# Tuning an antibody Fv against a Marinobacter DUF3135 protein

The antibody covers a mostly helical surface of a DUF3135 domain-containing protein from Marinobacter sp., where exposed hydrophobic side chains lie among charged and polar ones. All structures and binding effects described here are computed, and none is measured at the bench.

Target: MADEKQEKHNFHAVIPWHKLEKHFRKMEKAVIAKLRRAKDDTDFRFCQGQLDLLDKLMNLPEALTLAEEDDKEKGS

Starting Fv: VH: QVQLVQSGAEVKKPGASVKVSCKAFGYVFTAHYIHWVRQAPGQGLEWVGWIDAGDGETNYAQKFQGRVTMTRDTSISTAYMELSRLRSDDTAVYYCARDVLVLAGLAIWGQGTMVTVSS VL: DIQMTQSPSSVSASVGDRVTIACRASESVENLLNWYQQRPGKAPQLLIYAARLLHSGVPSRFSGSGSGTDFTLTINSLQPEDFATYYCQQSEKEPSTFGGGTKLEIK

Modelled complex:
């Protein structure tokens, strides 16, 4: 009961960017391991999609800042 | 958008040192490596090394070990390469480049910095 | 170190031609092979990574093939902007190494 309540409150906590960045880098390394041995065009393209998404995720702090600036310019 | 801008051309005498800067724009600087690649006049590309902009870890090609130092200043999103005890065969354009996150493919390149070493 | 050998060192071709450029590694680099284009006086630009994946914005007339030690860059229907020098690069082992380049000139 208390442990479940404690875990639920912990899921509301802010996650530091450096922890997310570490996880994204681990995921990237896993995709590269697949690419090293890929032989099928479908596997290559699937891995490319995964890397493209991870690149966007790694850039979230910058992308979110730019989106805020664009919204302010349009709203003023 | 995503861009690397390097410091201007340098002329040096043999035995001197040079420090080239590479300022990053438009992405999370600390999330990527910065690679340094040089090209002597009329020659091909030669990898010098990389720096992890996040933690400052470096890796240099054996040829440059002991003469090159790569650093960065995260507060101004700038990487540096310093090469000491310059020789005439160090004359080259020096490029900084950012990797594609996991493939070591160099997707973003600075404009290059010409370093000329002559007596 | 892994040595990368490109051939030919230069090639003359006309607009509309198909050109192939070879890159051979001294030991297996699996699929971790990149291709760059460098126009005179400009920085290199990434064309292909992981042997065959086109970088964002690269025209589909460029293609890559191969795995292990033998790789090919193919340019279908050459355009005037394609006359440049092309480099391969292995990224499997440090130090990362480049091929000697292939200069593509207008005939």

Numbering is sequential along each chain, not by an antibody scheme. Antibody residues are marked heavy or light, and unmarked residues belong to the target.

Initially, the light chain covers L35, R36, D41, F44 and Q48. CDR-H3 meets E28, I32 and D55, while CDR-H1 reaches E21, R25, N59 and P61. Each candidate is built on, and compared with, the best design so far, called the template.

## CDR-L2, CDR-H3 and their neighbours

Heavy D52E + light A50M gives a poorer predicted binder. The methionine in CDR-L2 meets L35 just as alanine does, and the glutamate in CDR-H2 loses the aspartate's faint contact with R25. Light L53 gains L35 while heavy L103 leaves I32, suggesting that added bulk shifts the fit without improving it.

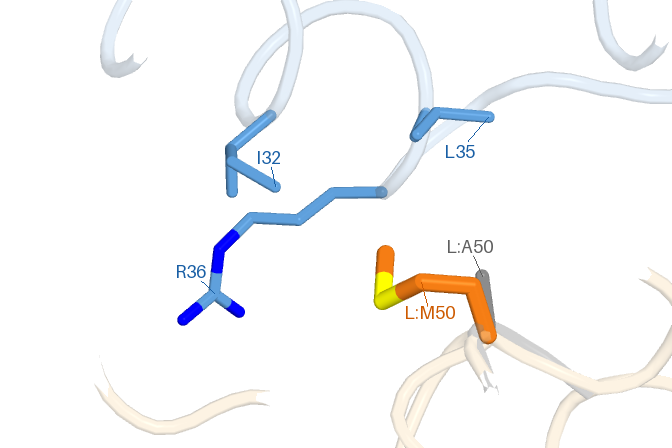
Light A50M near target I32, L35 and R36, with the old side chain gray, the new one orange and target residues blue. These views use one predicted model apiece and draw its polar contacts as dashes; some don't hold up in repeat predictions, and the text doesn't count them.

With heavy L101F + heavy V102H + light E92D, computed binding goes up. In CDR-H3, the phenylalanine keeps leucine's contact with E28 and also reaches L51, while the histidine lies against K29 instead of E28. The shorter acid in CDR-L3 preserves the salt bridge to R36. Extra hydrophobic burial is a plausible cause, though no change is isolated. This candidate becomes the template.

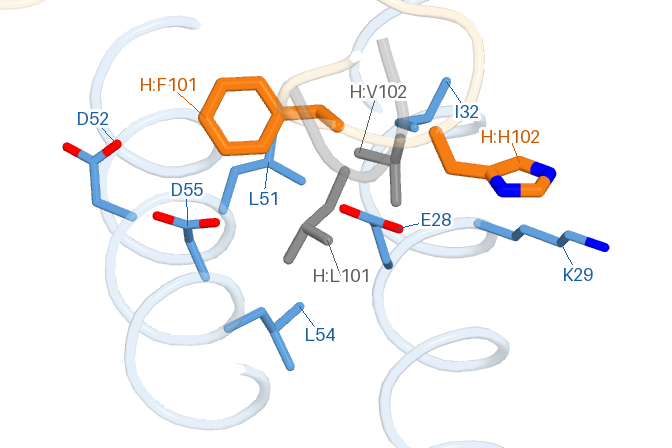
Heavy L101F + heavy V102H near target E28, K29 and L51.

Light R52G + light L53F is predicted to weaken binding greatly. In the template, the CDR-L2 arginine pairs with D41 and rests on F44, and the leucine fits among L35, F44 and Q48. The candidate cannot be placed reliably, so its contacts are unknown. Glycine removes the charge and may loosen the loop, and phenylalanine may crowd the leucine's site.

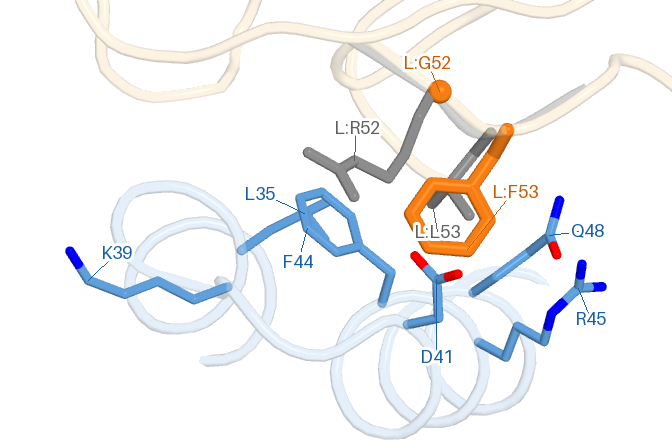
Light R52G + light L53F, laid onto the template's pose, near target L35, D41, F44 and Q48.

## CDR-H1, CDR-L1 and the surface between them

Heavy V28K + light N31Q makes a far poorer predicted binder, with no dependable pose. The template's CDR-H1 valine sits against N59 and P61. Its CDR-L1 asparagine hydrogen-bonds to the backbone of L35, R36 and A38, where a helix runs into a loop. Such bonds need precise spacing, which glutamine's extra methylene could spoil, although the lysine may be equally responsible.

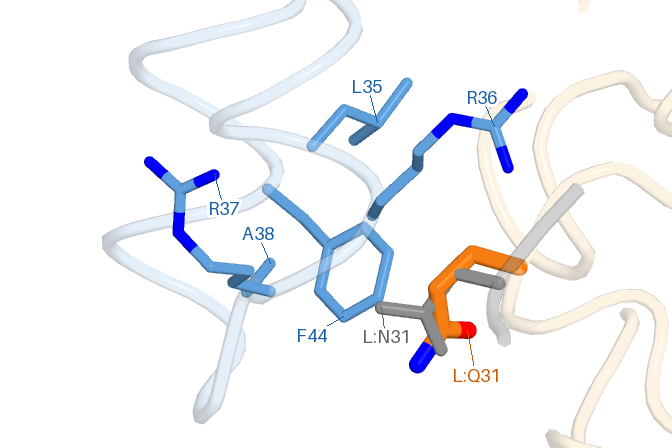
Light N31Q near target L35, R36, A38 and F44.

Computed binding holds about level with heavy V28T + light D92Y, and the template stays. Threonine keeps valine's backbone bond to N59 and its contact with P61, adding hydrogen bonds to N59 and the backbone of N59 and E62. Tyrosine touches R36 but cannot form the salt bridge, and heavy A31 loses its backbone bond to R25. Gains and losses may cancel.

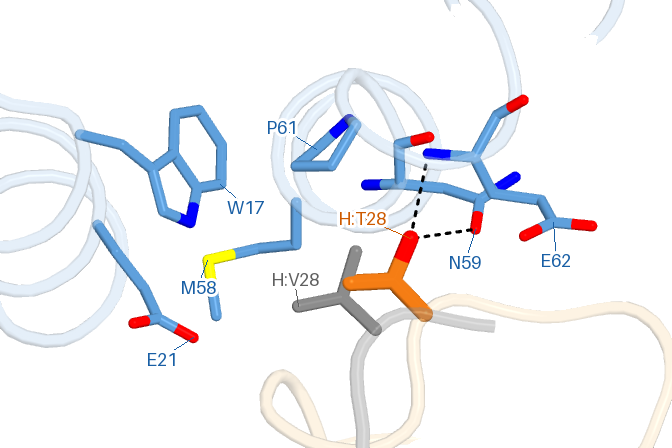
Heavy V28T near target N59, P61 and E62.

For heavy H102Q + light L32Q + light Y49K, computed binding drops steeply. In the template, the histidine touches K29, the leucine lies against I32 and R36, and the framework tyrosine hydrogen-bonds to Q48. No trustworthy complex emerges to show what replaces these contacts. Swapping two largely hydrophobic light-chain residues for flexible polar ones may undermine the fit.

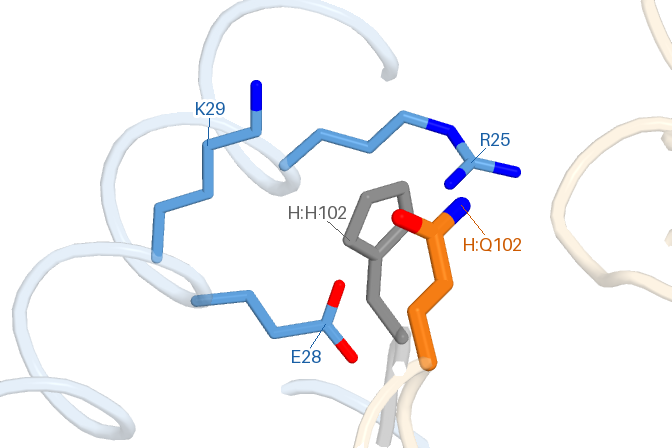
Heavy H102Q near target R25, E28 and K29.

Heavy G26Y + light L32Q + light Y49T is a much poorer predicted binder, and its placement is uncertain. The original CDR-H1 glycine only grazes N59 and E62, while threonine is probably too short to reach Q48 as light Y49 does. This candidate and the previous one both alter light L32 and light Y49, which casts suspicion on that pair without separating them.

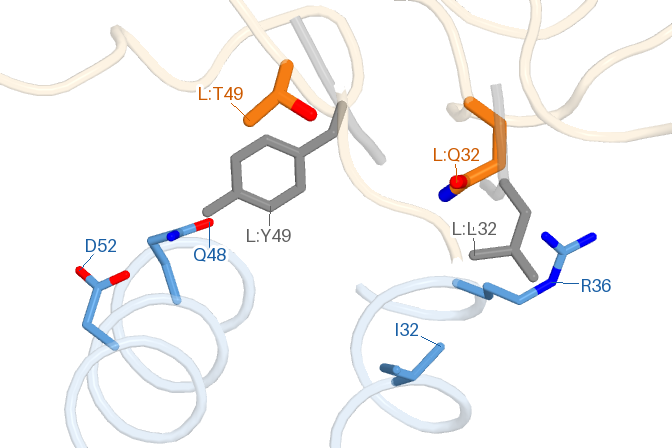
Light L32Q + light Y49T near target I32, R36, Q48 and D52.

Heavy V28T + heavy V100L is predicted to strengthen binding and becomes the template. Threonine, shaped like valine but carrying a hydroxyl, again adds hydrogen bonds around N59 and E62. The CDR-H3 leucine only brushes D55, much as valine does, and heavy A31 loses backbone bonds to E21 and R25. The contacts point to threonine, but an indirect contribution from leucine remains possible.

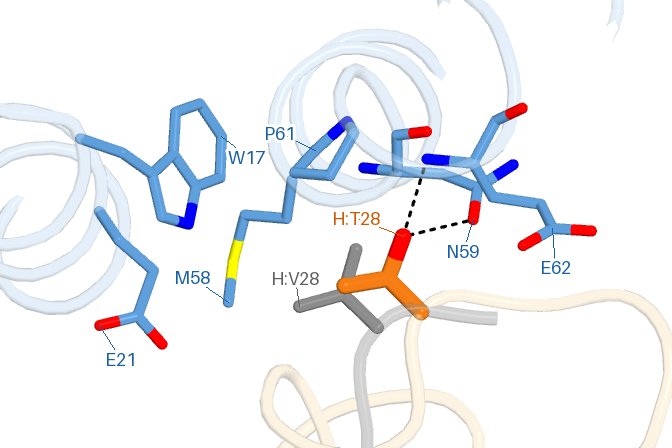
Heavy V28T beside target M58, N59, P61 and E62.

## CDR-H3 and the light-chain contacts

With heavy H102P + light D92Y, computed binding falls a long way. In the current template, the histidine lies against R25 and hydrogen-bonds to E28. Proline still touches E28 but has no donor to offer, and tyrosine again gives up the R36 salt bridge. CDR-H1 also loses contact with M58 and P61. Losing polar anchors on both chains could explain the size of the drop.

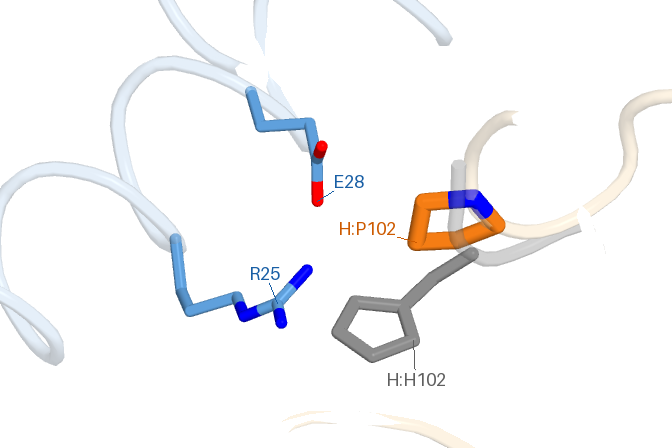
Heavy H102P near target R25 and E28.

Heavy F101Q + light L53E + light L54A sharply weakens predicted binding, leaving no reliable pose. The template's phenylalanine covers E28 and L51, and light L53 covers F44 and Q48. Polar replacements probably suit these partly hydrophobic sites badly. Light L54 bonds to Q48 through its backbone, which alanine could in principle also do.

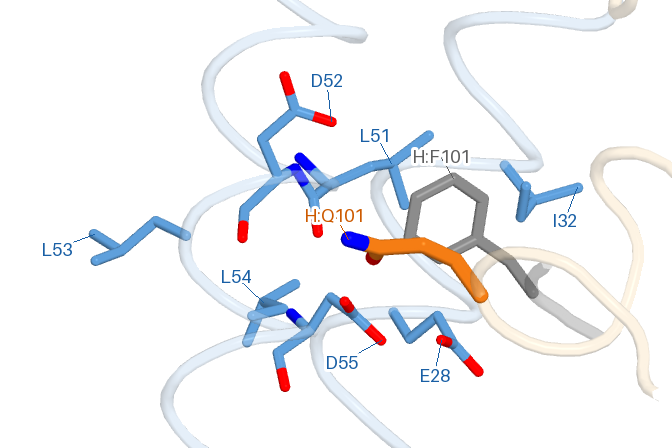
Heavy F101Q, laid onto the template's pose, near target E28, I32, L51 and D55.

A far poorer predicted binder results from heavy L103D + light R52W. In this template, the leucine only skims R36 and the arginine rests on F44. Those modest contacts do not explain so large a loss, and the candidate's own placement is unresolved. Aspartate may be costly to bury, and tryptophan cannot complement nearby D41 as arginine can.

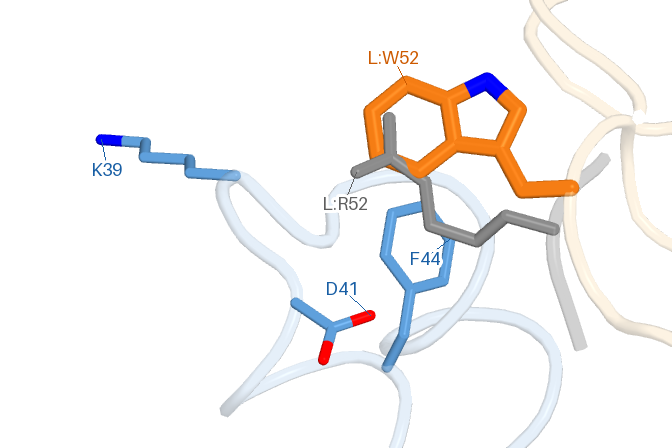
Light R52W near target K39, D41 and F44.

Computed binding goes down with heavy T28W + heavy F101M + light A50S. Tryptophan spreads over W17, P61 and E62 and keeps the backbone bond to N59, but lacks threonine's side-chain hydrogen bonds. Methionine retains E28 and L51 and adds L54 and D55, while serine still meets L35. The wider contact apparently fails to repay the lost bonds, the lost ring or a hydroxyl placed beside leucine.

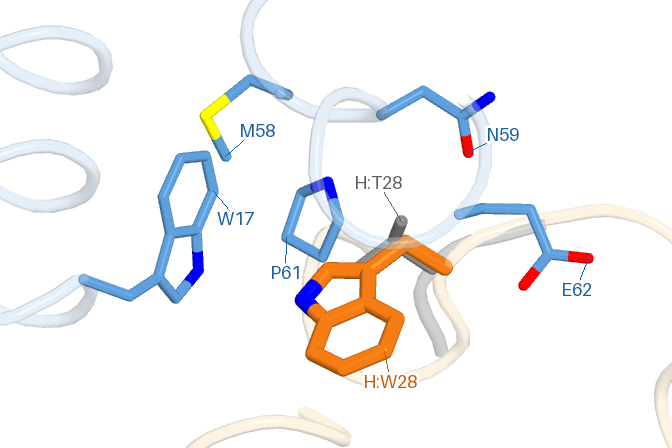
Heavy T28W near target W17, N59, P61 and E62.

Heavy F101Y + heavy H102P + heavy A107G is predicted to weaken binding. Tyrosine keeps phenylalanine's partners, and heavy position 107 makes no lasting target contact either way. Proline touches R25, E28 and K29 but again forfeits the E28 hydrogen bond. Although heavy D99 gains a salt bridge to R25, heavy T28 loses bonds to N59 and contact with P61. Proline is a reasonable suspect, though it is never tried alone.

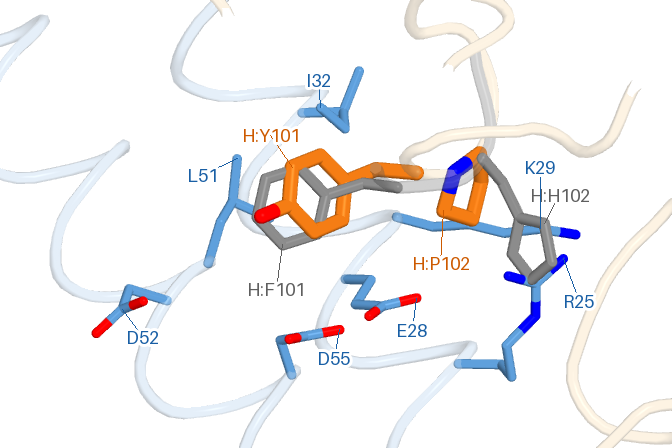
Heavy F101Y + heavy H102P near target R25, E28, K29 and L51.

## The helix carrying E21, R25 and I32

Heavy A31Y + heavy D52N lowers computed binding. Where alanine touches M58, tyrosine also reaches E21 and P61 and hydrogen-bonds to W17. However, the template's heavy D52 forms a salt bridge with R25, and neutral asparagine makes no steady contact. Heavy T30 also loses its backbone bond to R25, and heavy T28 leaves P61. The lost charge, crowding in CDR-H1 or both may outweigh the gains.

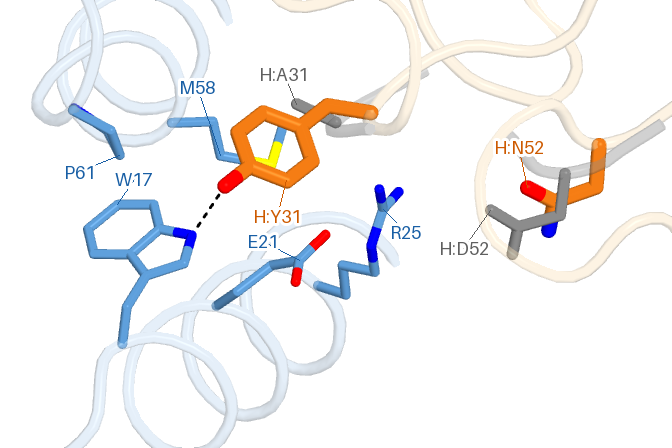
Heavy A31Y + heavy D52N near target W17, E21, R25, M58 and P61.

Heavy H32Y + heavy G54R leaves predicted binding essentially unchanged, so neither change is kept. Both original residues make only glancing contacts. Tyrosine hydrogen-bonds to D55 and N59, but heavy T28 loses a bond to N59. Arginine pairs with E21, yet sits close to the positive R25. Each gain seems to come with a cost.

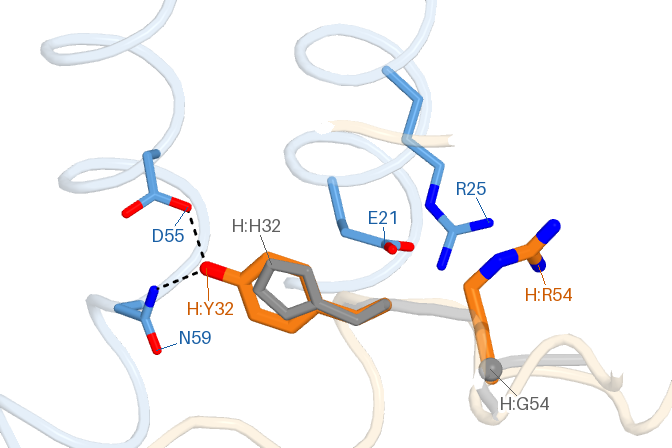
Heavy H32Y + heavy G54R near target E21, R25, D55 and N59.

Heavy A104I + light S96F yields a better predicted binder and becomes the template. Isoleucine reaches I32, where alanine makes no steady contact. Heavy H32 also gains a hydrogen bond to D55, heavy T28 settles against N59, and heavy F101 meets target D52. Covering the hydrophobic I32 is the most visible explanation. Light position 96 has no persistent target contact in either form, but could help by supporting the loops.

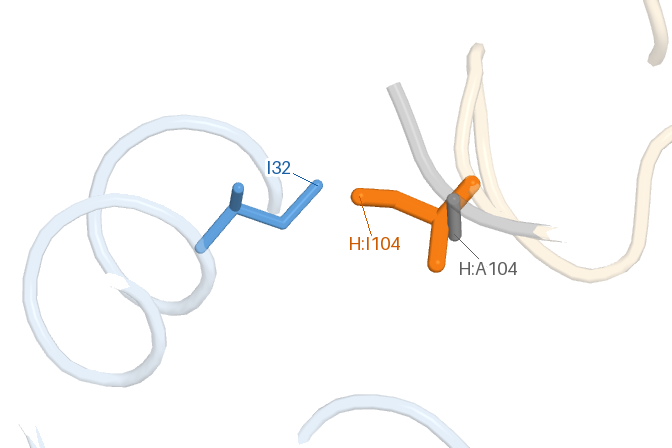
Heavy A104I beside target I32.

## The whole interface

That last candidate is the best overall, a far better predicted binder than the start, with a confidently modelled interface. It carries heavy V28T + V100L + L101F + V102H + A104I and light E92D + S96F.

Final Fv: VH: QVQLVQSGAEVKKPGASVKVSCKAFGYTFTAHYIHWVRQAPGQGLEWVGWIDAGDGETNYAQKFQGRVTMTRDTSISTAYMELSRLRSDDTAVYYCARDLFHLIGLAIWGQGTMVTVSS VL: DIQMTQSPSSVSASVGDRVTIACRASESVENLLNWYQQRPGKAPQLLIYAARLLHSGVPSRFSGSGSGTDFTLTINSLQPEDFATYYCQQSDKEPFTFGGGTKLEIK

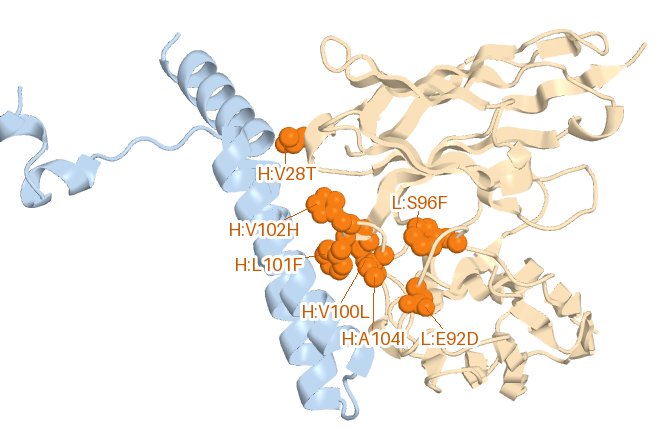
The final complex, with the target pale blue, the binder pale orange and side chains that differ from the start as orange spheres.

The predictions favor hydrophobic cover in the middle of the site: phenylalanine at heavy 101 over L51, isoleucine at heavy 104 against I32, a small alanine at light 50 beside L35, and leucine at light 53 on F44. Around these, they favor complementary charges, with heavy D52 facing R25, light E30 and light D92 facing R36, and light R52 facing D41.

The preferred hydrogen bonds run from heavy T28 to N59 and the E62 backbone, from heavy H102 to E28, from light N31 to the backbone around R36, and from light Y49 to Q48.

Because the changes come in groups, warnings about single positions are inferences. With that caveat, the predictions argue against proline at heavy 102, removing the paired charges, and strongly polar replacements at heavy 101, heavy 103, light 32 or light 53. They also give no support to large aromatics at heavy 28 or heavy 31, which touch more of the target but appear only in poorer predicted binders.